Nanobody variants against a DUF5615 domain-containing protein

The target was a bacterial DUF5615 domain-containing protein.

Target sequence: MKLKLDENLGRRGQRILRAAGHDVCTVAEQSMQQAEDRQMIAQCHAEARCLVTLDLDFANPFRFLPSQYSGIAVLRLPNKPSAADLDRAVETLAAALSGEVIKGHLWIVESGRVRIYQEKATD

Starting nanobody, numbered sequentially along the chain: EVQLVESGGGLVQPGGSLTLSCAASGFSLTNPLMAWYRQAPGKKRELVAFIDVKRKTSYMDSVKGRFTISRDNAKNSVYLQMNSLRAEDTAVYYCAAMIERLLHISWGQGTLVTVSS

Predicted complex (target, then binder):
Amino acid sequence: MKLKLDENLGRRGQRILRAAGHDVCTVAEQSMQQAEDRQMIAQCHAEARCLVTLDLDFANPFRFLPSQYSGIAVLRLPNKPSAADLDRAVETLAAALSGEVIKGHLWIVESGRVRIYQEKATD
Amino acid sequence: EVQLVESGGGLVQPGGSLTLSCAASGFSLTNPLMAWYRQAPGKKRELVAFIDVKRKTSYMDSVKGRFTISRDNAKNSVYLQMNSLRAEDTAVYYCAAMIERLLHISWGQGTLVTVSS
Repeated sequence: MKLKLDENLGRRGQRILRAAGHDVCTVAEQSMQQAEDRQMIAQCHAEARCLVTLDLDFANPFRFLPSQYSGIAVLRLPNKPSAADLDRAVETLAAALSGEVIKGHLWIVESGRVRIYQEKATD
Repeated sequence: EVQLVESGGGLVQPGGSLTLSCAASGFSLTNPLMAWYRQAPGKKRELVAFIDVKRKTSYMDSVKGRFTISRDNAKNSVYLQMNSLRAEDTAVYYCAAMIERLLHISWGQGTLVTVSS
């Protein structure tokens, strides 16, 4: 799958996802290191890329309605996370991507668990 | 079961003010994301404002400087202060909450705001 990784995920996250067979680019590789959140996610959508991020602002469906994008994966790490905590969350994401479609959805990814935002339109 | 109850709607003249209130109940955790939406007749429901758990706010462009969203976490309530009202602000206003445990948006039944001479 085509993914765009937030700069906070580091090279280990990139390596894990590329080893799982994904097409990975980063905000830094595209000179978007200081782009506003709206610009970044709009670019992800224009490239048909799922955004992978640690920034909980992207888990706010009032700001970013998931059905308008090519997937949003927000990694939720424990307080004072270790490198192993990041690796486990990224590995959890990689495993889930092999079995489920993230396009148009918001996933909250924790170690060993993926929770999917349910967009129940009221109409 | 989460319940959202809006109040404070009514008829007001252009240039007037109203305060909308939304009381949330039926959940054991505080700190939902809270928002106000509105839907004018024949139009799609649109986001007016939201406030996050840290009280950071965002507004649609046409209401910036006129509307203020706020919250009272002790009462699980969110408010929308609407000043300098215009005819185009006429709509049913809906309170919305996104509760992390449920990972979906809960909606109120709405309160009508009419801005008319």

All structures and binding changes were computed predictions, not laboratory measurements.

The first variant was Phe50→Tyr/Leu103→Ala. Phe50 in CDR2 lay against target Phe62 and Arg63, while Leu103 in CDR3 covered target Ile108, Arg115 and Ile116 and paired its backbone with that of Gln118. After these swaps, predicted affinity was far lower, and the nanobody could not be placed reliably. Alanine may have left a nonpolar patch uncovered, but the added tyrosine hydroxyl could also have been responsible.

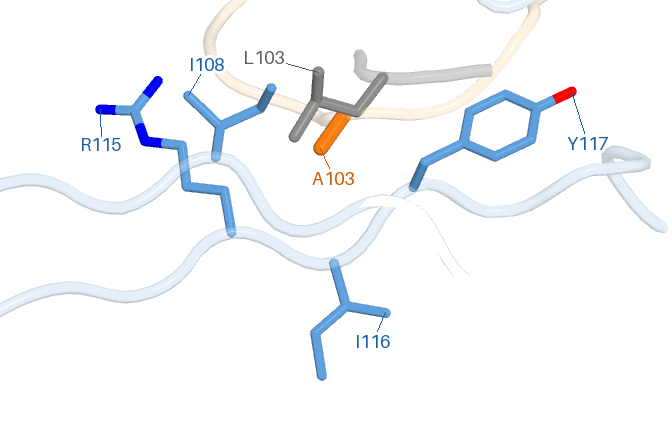
Leu103→Ala near target Ile108, Arg115, Ile116 and Tyr117, with the old side chain gray, the new one orange and target residues blue. Here and below, any dashes link polar atoms that lie close in one sampled model; the text goes by what most predictions agree on, which may be fewer bonds.

Ser58→Glu changed a CDR2 residue that had no consistent contact with the target. The variant was predicted to be an improved binder and became the parent sequence. Glu58 formed salt bridges with target Arg38 and Arg63, so the gain probably came from bringing a negative charge to arginines that serine had left unused.

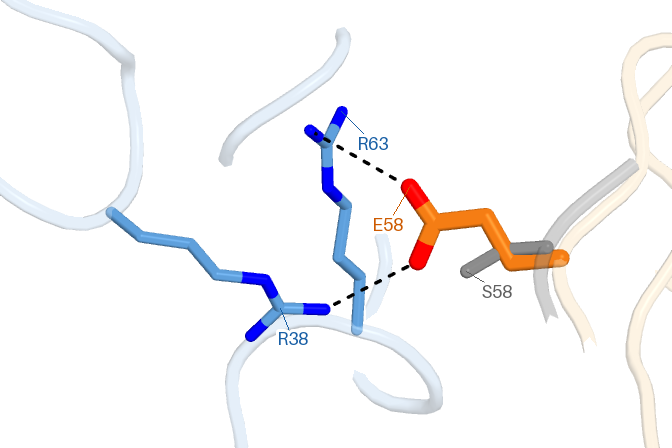
Ser58→Glu with target Arg38 and Arg63.

Leu33→Gln replaced a CDR1 side chain resting on target Asn60 and Phe62. With this swap applied, modelled binding was greatly reduced, and no dependable binding mode emerged. A polar amide, which is costly to remove from water, was probably a poor partner for the target's phenyl ring.

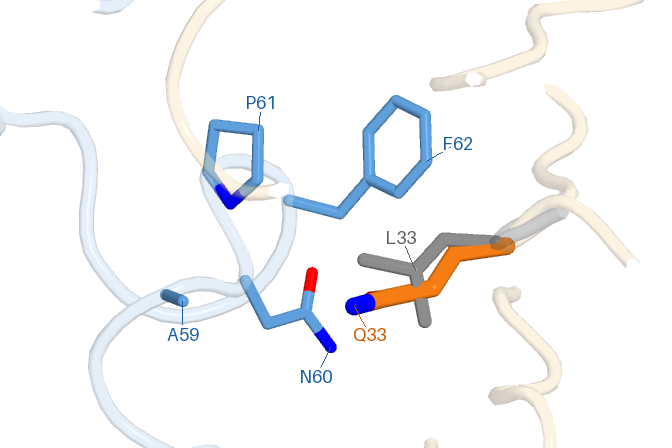
Leu33→Gln, laid onto the parent's pose, with target Asn60, Pro61 and Phe62.

His104→Ile altered a CDR3 residue that touched target Gln118. Computed affinity was much lower afterwards, and the arrangement of the complex was uncertain. A β-branched, nonpolar residue might have disturbed the loop, but the original contact alone did not explain so large a loss.

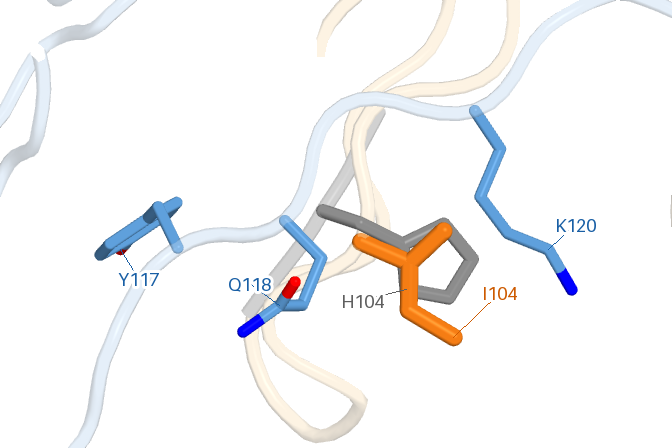
His104→Ile with target Tyr117, Gln118 and Lys120.

Leu103→Tyr put an aromatic ring where leucine met target Ile108, Arg115, Ile116 and Tyr117 and made a backbone hydrogen bond to Gln118. This variant was modelled as a severely compromised binder with no well-defined position on the target. Since backbone pairing holds the chains close together here, the larger, stiffer tyrosine may not have fitted.

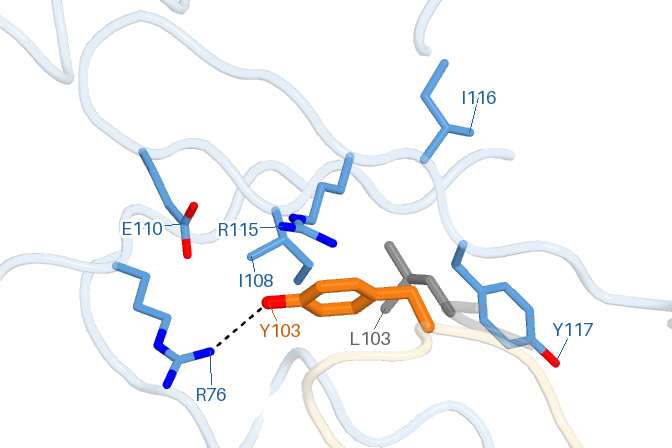
Leu103→Tyr with target Ile108, Arg115, Ile116 and Tyr117.

Ala96→Met/His104→Lys changed CDR3 residues that touched target Phe62 and Gln118, respectively. With both applied, predicted binding fell sharply, leaving no trustworthy contacts to inspect. Methionine could have crowded target Phe62, or lysine could have been unwelcome near the target's basic side chains.

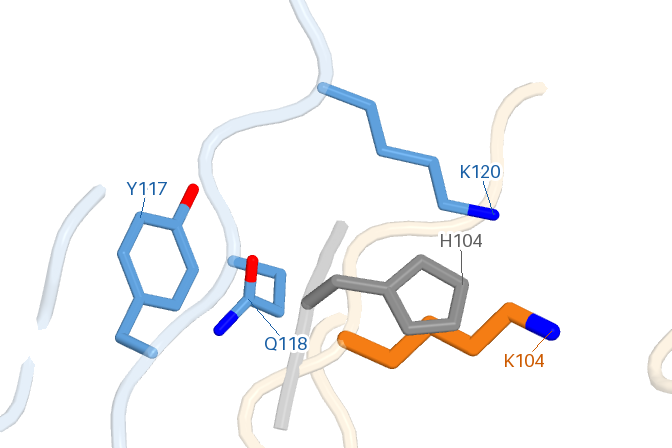
His104→Lys, superimposed on the parent's pose, with target Tyr117, Gln118 and Lys120.

In Ala35→Met/Ile105→Val, both original residues bordered target Phe62, Ala35 from CDR1 and Ile105 from CDR3. The isoleucine also reached target Pro61 and Tyr117. After the swaps, expected affinity was far lower, and the model did not settle on a complex. Adding bulk at one point and trimming it at another may have spoiled the fit around the ring, though either swap could have sufficed.

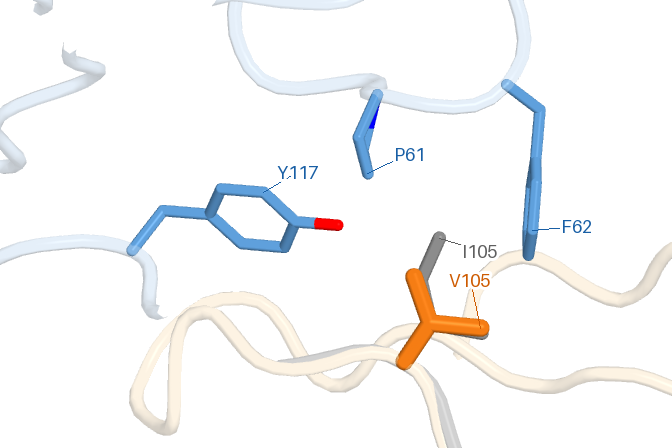
Ile105→Val, laid onto the parent's pose, with target Pro61, Phe62 and Tyr117.

Met98→Phe/Glu100→Leu changed two CDR3 positions. Met98 lay against target Pro61, Phe62 and Tyr117, and Glu100 made a salt bridge with target Arg76 and a backbone hydrogen bond to Arg115. The variant behaved as an improved binder in the prediction and became the parent sequence.

Phe98 kept the methionine's partners, while Leu100 traded the salt bridge for packing against target Arg76 and Ile108. Elsewhere, binder His104 lost its contact with target Gln118, and binder Asp52 was no longer close to the like-charged target Asp57. A rigid ring and additional buried nonpolar surface plausibly outweighed the lost charge pair, but neither swap was tested alone.

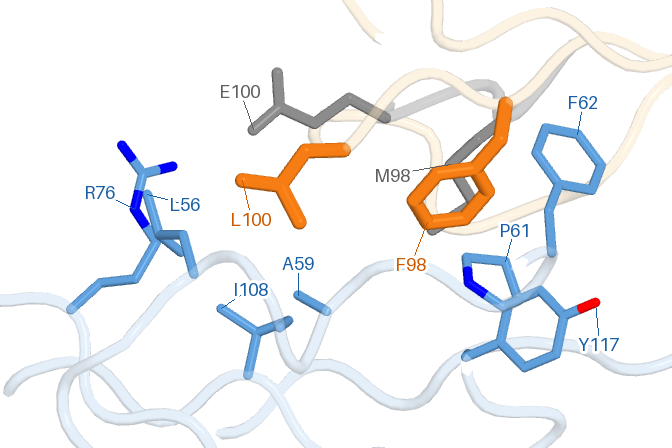
Met98→Phe/Glu100→Leu with target Pro61, Phe62, Arg76, Ile108 and Tyr117.

Phe98→Tyr/Leu103→Val/Ile105→Ala came next. Phe98 and Ile105 shared target Pro61, Phe62 and Tyr117, and Leu103 lay on target Ile108, Arg115 and Ile116. With these swaps applied, computed binding was greatly reduced. Tyr98 retained its partners, but Val103 kept only target Arg115 and the backbone bond to Gln118, and Ala105 reached only target Tyr117. The shorter side chains probably left gaps, although a cost from the new hydroxyl could not be excluded.

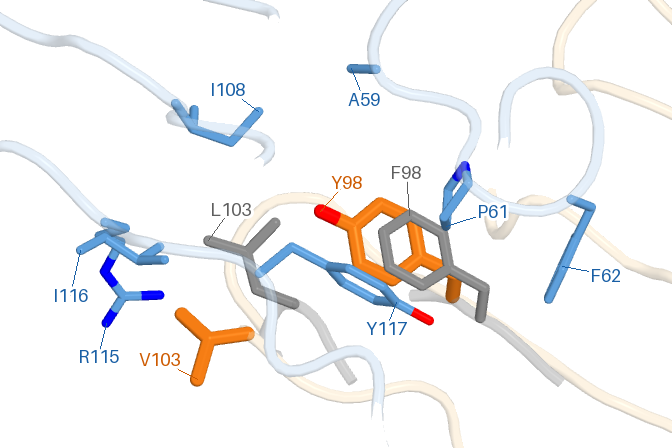
Phe98→Tyr/Leu103→Val with target Pro61, Phe62, Ile108, Arg115, Ile116 and Tyr117.

Phe50→Trp/Lys56→His/Arg101→Trp spanned CDR2 and CDR3. Phe50 contacted target Phe62 and Arg63, Lys56 grazed target Gln34, and Arg101 had a backbone hydrogen bond to target Arg115. Afterwards, predicted affinity was about the same, and the parent sequence was retained. Both tryptophans preserved the earlier contacts, while His56 had no lasting partner. Position 50 apparently had room for a larger ring, and the bond at 101 did not seem to need arginine.

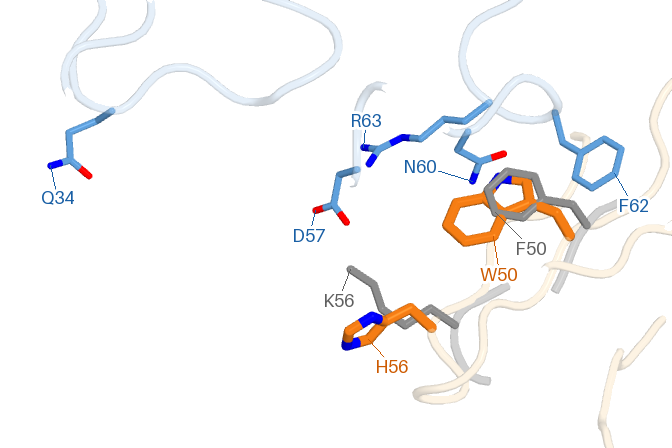
Phe50→Trp/Lys56→His with target Gln34, Asp57, Phe62 and Arg63.

Phe50→Gln/Leu100→Asp/Leu103→Gln made three nonpolar residues polar. Phe50 had rested on target Phe62 and Arg63, Leu100 on target Arg76 and Ile108, and Leu103 on target Ile108, Arg115 and Ile116. The variant was predicted to be a much weaker binder, with no reliable docking position. Although aspartate could in principle pair with target Arg76, the combined loss of hydrophobic surface probably dominated.

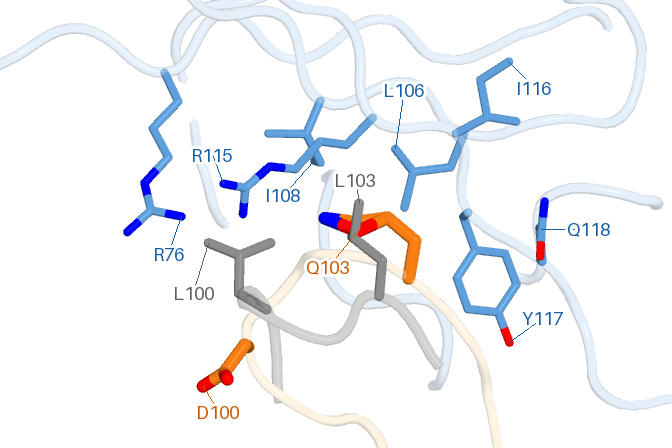
Leu100→Asp/Leu103→Gln with target Arg76, Ile108, Arg115 and Ile116.

Lys56→Arg/Glu58→Asp preserved both charges in CDR2, where Lys56 brushed target Gln34 and Glu58 bridged target Arg38 and Arg63. With the pair applied, modelled binding was roughly maintained, and the parent sequence stayed. Arg56 formed a salt bridge with target Asp57, whereas the shorter Asp58 paired only with target Arg38. The gained and lost bridges may have cancelled out.

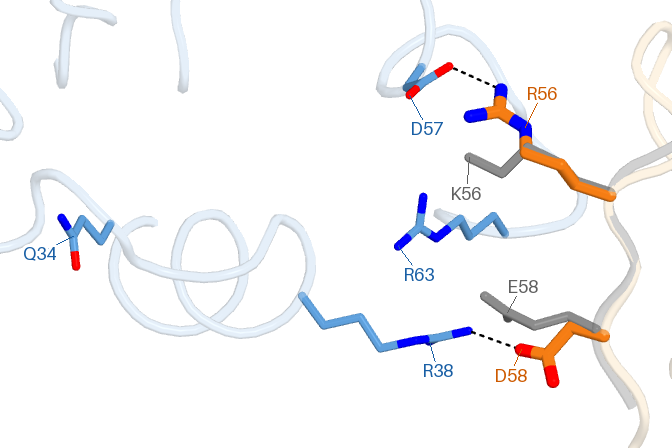
Lys56→Arg/Glu58→Asp with target Gln34, Arg38, Asp57 and Arg63.

In Leu29→Phe/Leu33→Ile/Ile99→Ser, only Leu33 had regular target partners, Asn60 and Phe62. Leu29 in CDR1 and Ile99 in CDR3 had none. After the swaps, computed affinity was higher, and this variant became the parent sequence. Ile33 kept the same partners, Phe29 and Ser99 made no consistent contacts, and binder Asp52 was again near target Asp57. The contacts did not explain the gain, which may have involved the shape of the loops.

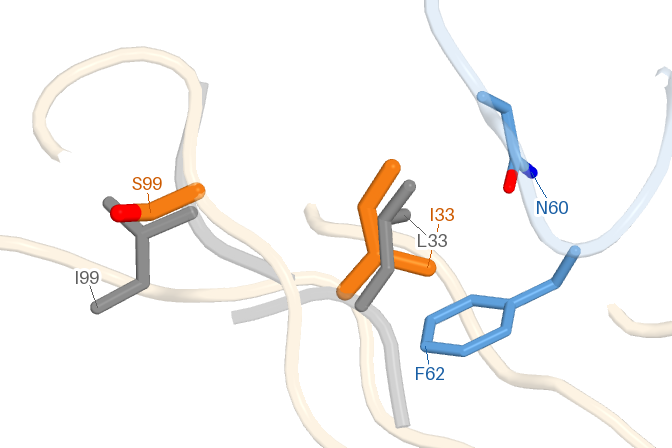
Leu33→Ile/Ile99→Ser with target Asn60 and Phe62.

Ile105→Trp enlarged the CDR3 residue lying against target Pro61, Phe62 and Tyr117. The variant behaved as a heavily compromised binder in the model. Trp105 kept those partners and added a hydrogen bond to target Tyr117, but its neighbours rearranged. Binder Leu100 exchanged target Ile108 for Ala59, and binder Leu103 gained contact with target Tyr117 while losing its backbone bond to Gln118. The bulky indole probably shifted the loop at a cost that the new contacts did not repay.

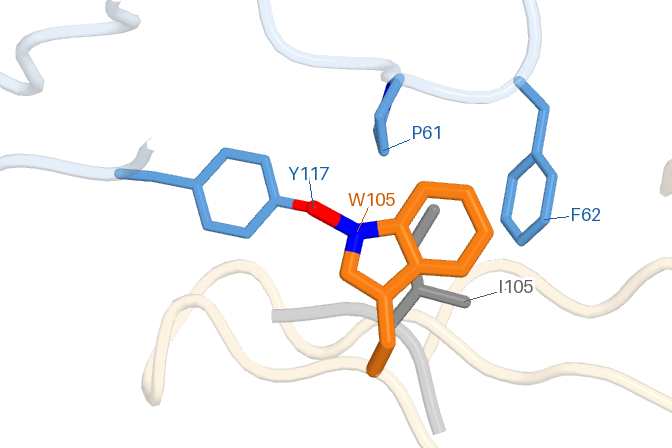
Ile105→Trp with target Pro61, Phe62 and Tyr117.

Ala35→Phe/Leu100→Trp/Ile105→Phe introduced three aromatic side chains. Ala35 and Ile105 had flanked target Phe62, while Leu100 had touched target Leu56, Arg76 and Ile108, with a backbone bond to Arg115. With these applied, binding was expected to be far weaker, and no convincing complex was found. Overfilling of already occupied space was a likely cause, though it could not be assigned to one swap.

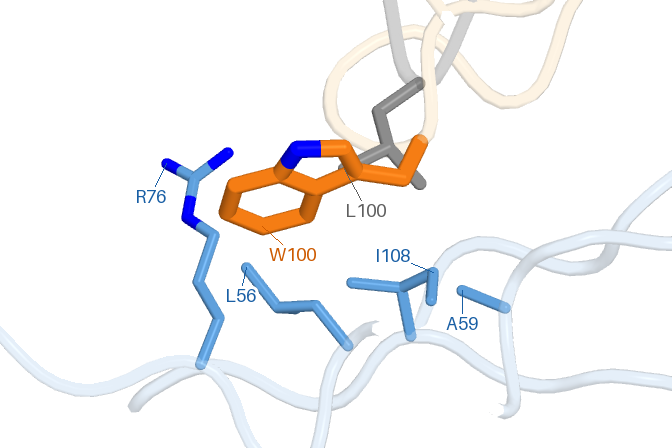
Leu100→Trp with target Leu56, Ala59, Arg76 and Ile108.

Glu58→Asp/Ser99→Asn shortened the acid that paired with target Arg38 and Arg63 and replaced a serine with no regular partner. Predicted affinity was lower after these swaps. Asp58 bridged only to target Arg38, Asn99 found no partner, and binder Leu103 lost its backbone bond to target Gln118. Unlike the earlier Asp58 variant, this one had no binder Arg56 that might offset the shorter reach, although Asn99 could also have disturbed CDR3.

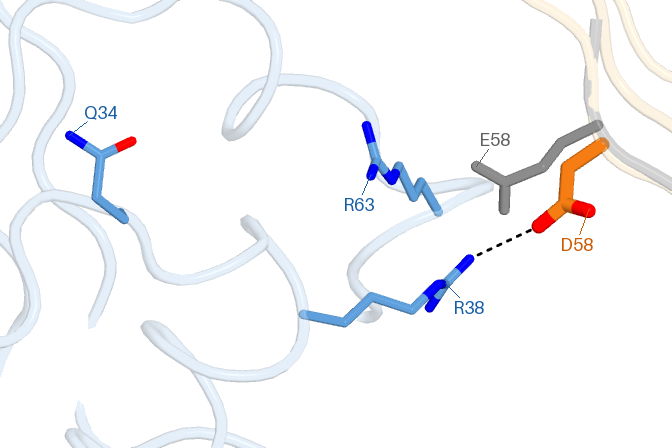
Glu58→Asp with target Gln34, Arg38 and Arg63.

Phe98→Ile/Arg101→Met/Leu102→Glu lay wholly in CDR3. Phe98 contacted target Pro61, Phe62 and Tyr117, and Arg101 had a backbone bond to target Arg115, which Leu102 only skimmed. The variant was computed to be a weaker binder. Ile98 kept the ring's partners, but Met101 lost the hydrogen bond and merely brushed target Arg76 and Arg115, and Glu102 made no lasting contact. The missing bond or a looser fit at 98 could have accounted for the decline.

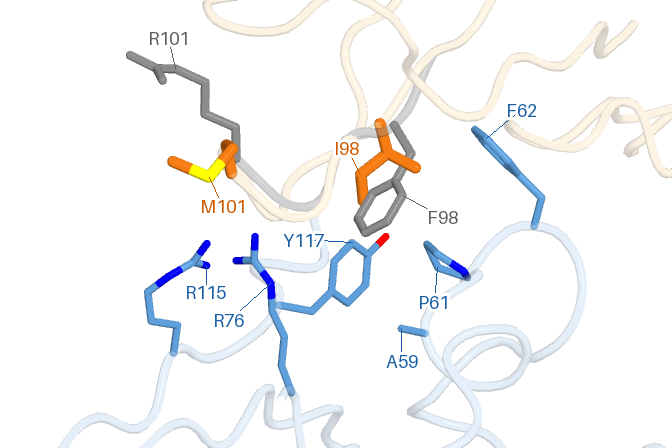
Phe98→Ile/Arg101→Met with target Pro61, Phe62, Arg76, Arg115 and Tyr117.

The best design overall combined Leu29→Phe/Leu33→Ile/Ser58→Glu/Met98→Phe/Ile99→Ser/Glu100→Leu. It was predicted to bind far better than the starting nanobody, and its interface was modelled with confidence.

Final sequence: EVQLVESGGGLVQPGGSLTLSCAASGFSFTNPIMAWYRQAPGKKRELVAFIDVKRKTEYMDSVKGRFTISRDNAKNSVYLQMNSLRAEDTAVYYCAAFSLRLLHISWGQGTLVTVSS

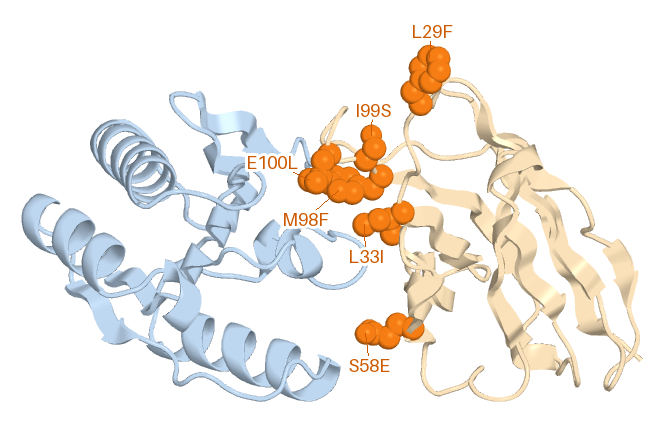
The final complex, with the target pale blue, the binder pale orange and side chains that differ from the start as orange spheres.

Overall, the predictions favored a snug hydrophobic pocket around target Phe62, built from binder Ile33, Ala35, Phe50, Ala96, Phe98 and Ile105 together with framework Tyr37 and Leu47. They favored leucine or isoleucine at 33, an aromatic ring at 50 and isoleucine at 105. Alanine appeared safest at 35 and 96, although larger residues were tried there only alongside other swaps.

Along the target strands bearing Ile108 and Arg115 to Tyr117, the predictions favored binder Phe98 and Leu100 in combination, leucine at 103, and intact backbone hydrogen bonds to target Arg115 and Gln118. At binder position 58 they favored glutamate, which was long enough to reach both target Arg38 and Arg63. They argued against putting polar residues into the hydrophobic contacts, shrinking or enlarging binder Leu103 and Ile105, and replacing binder His104.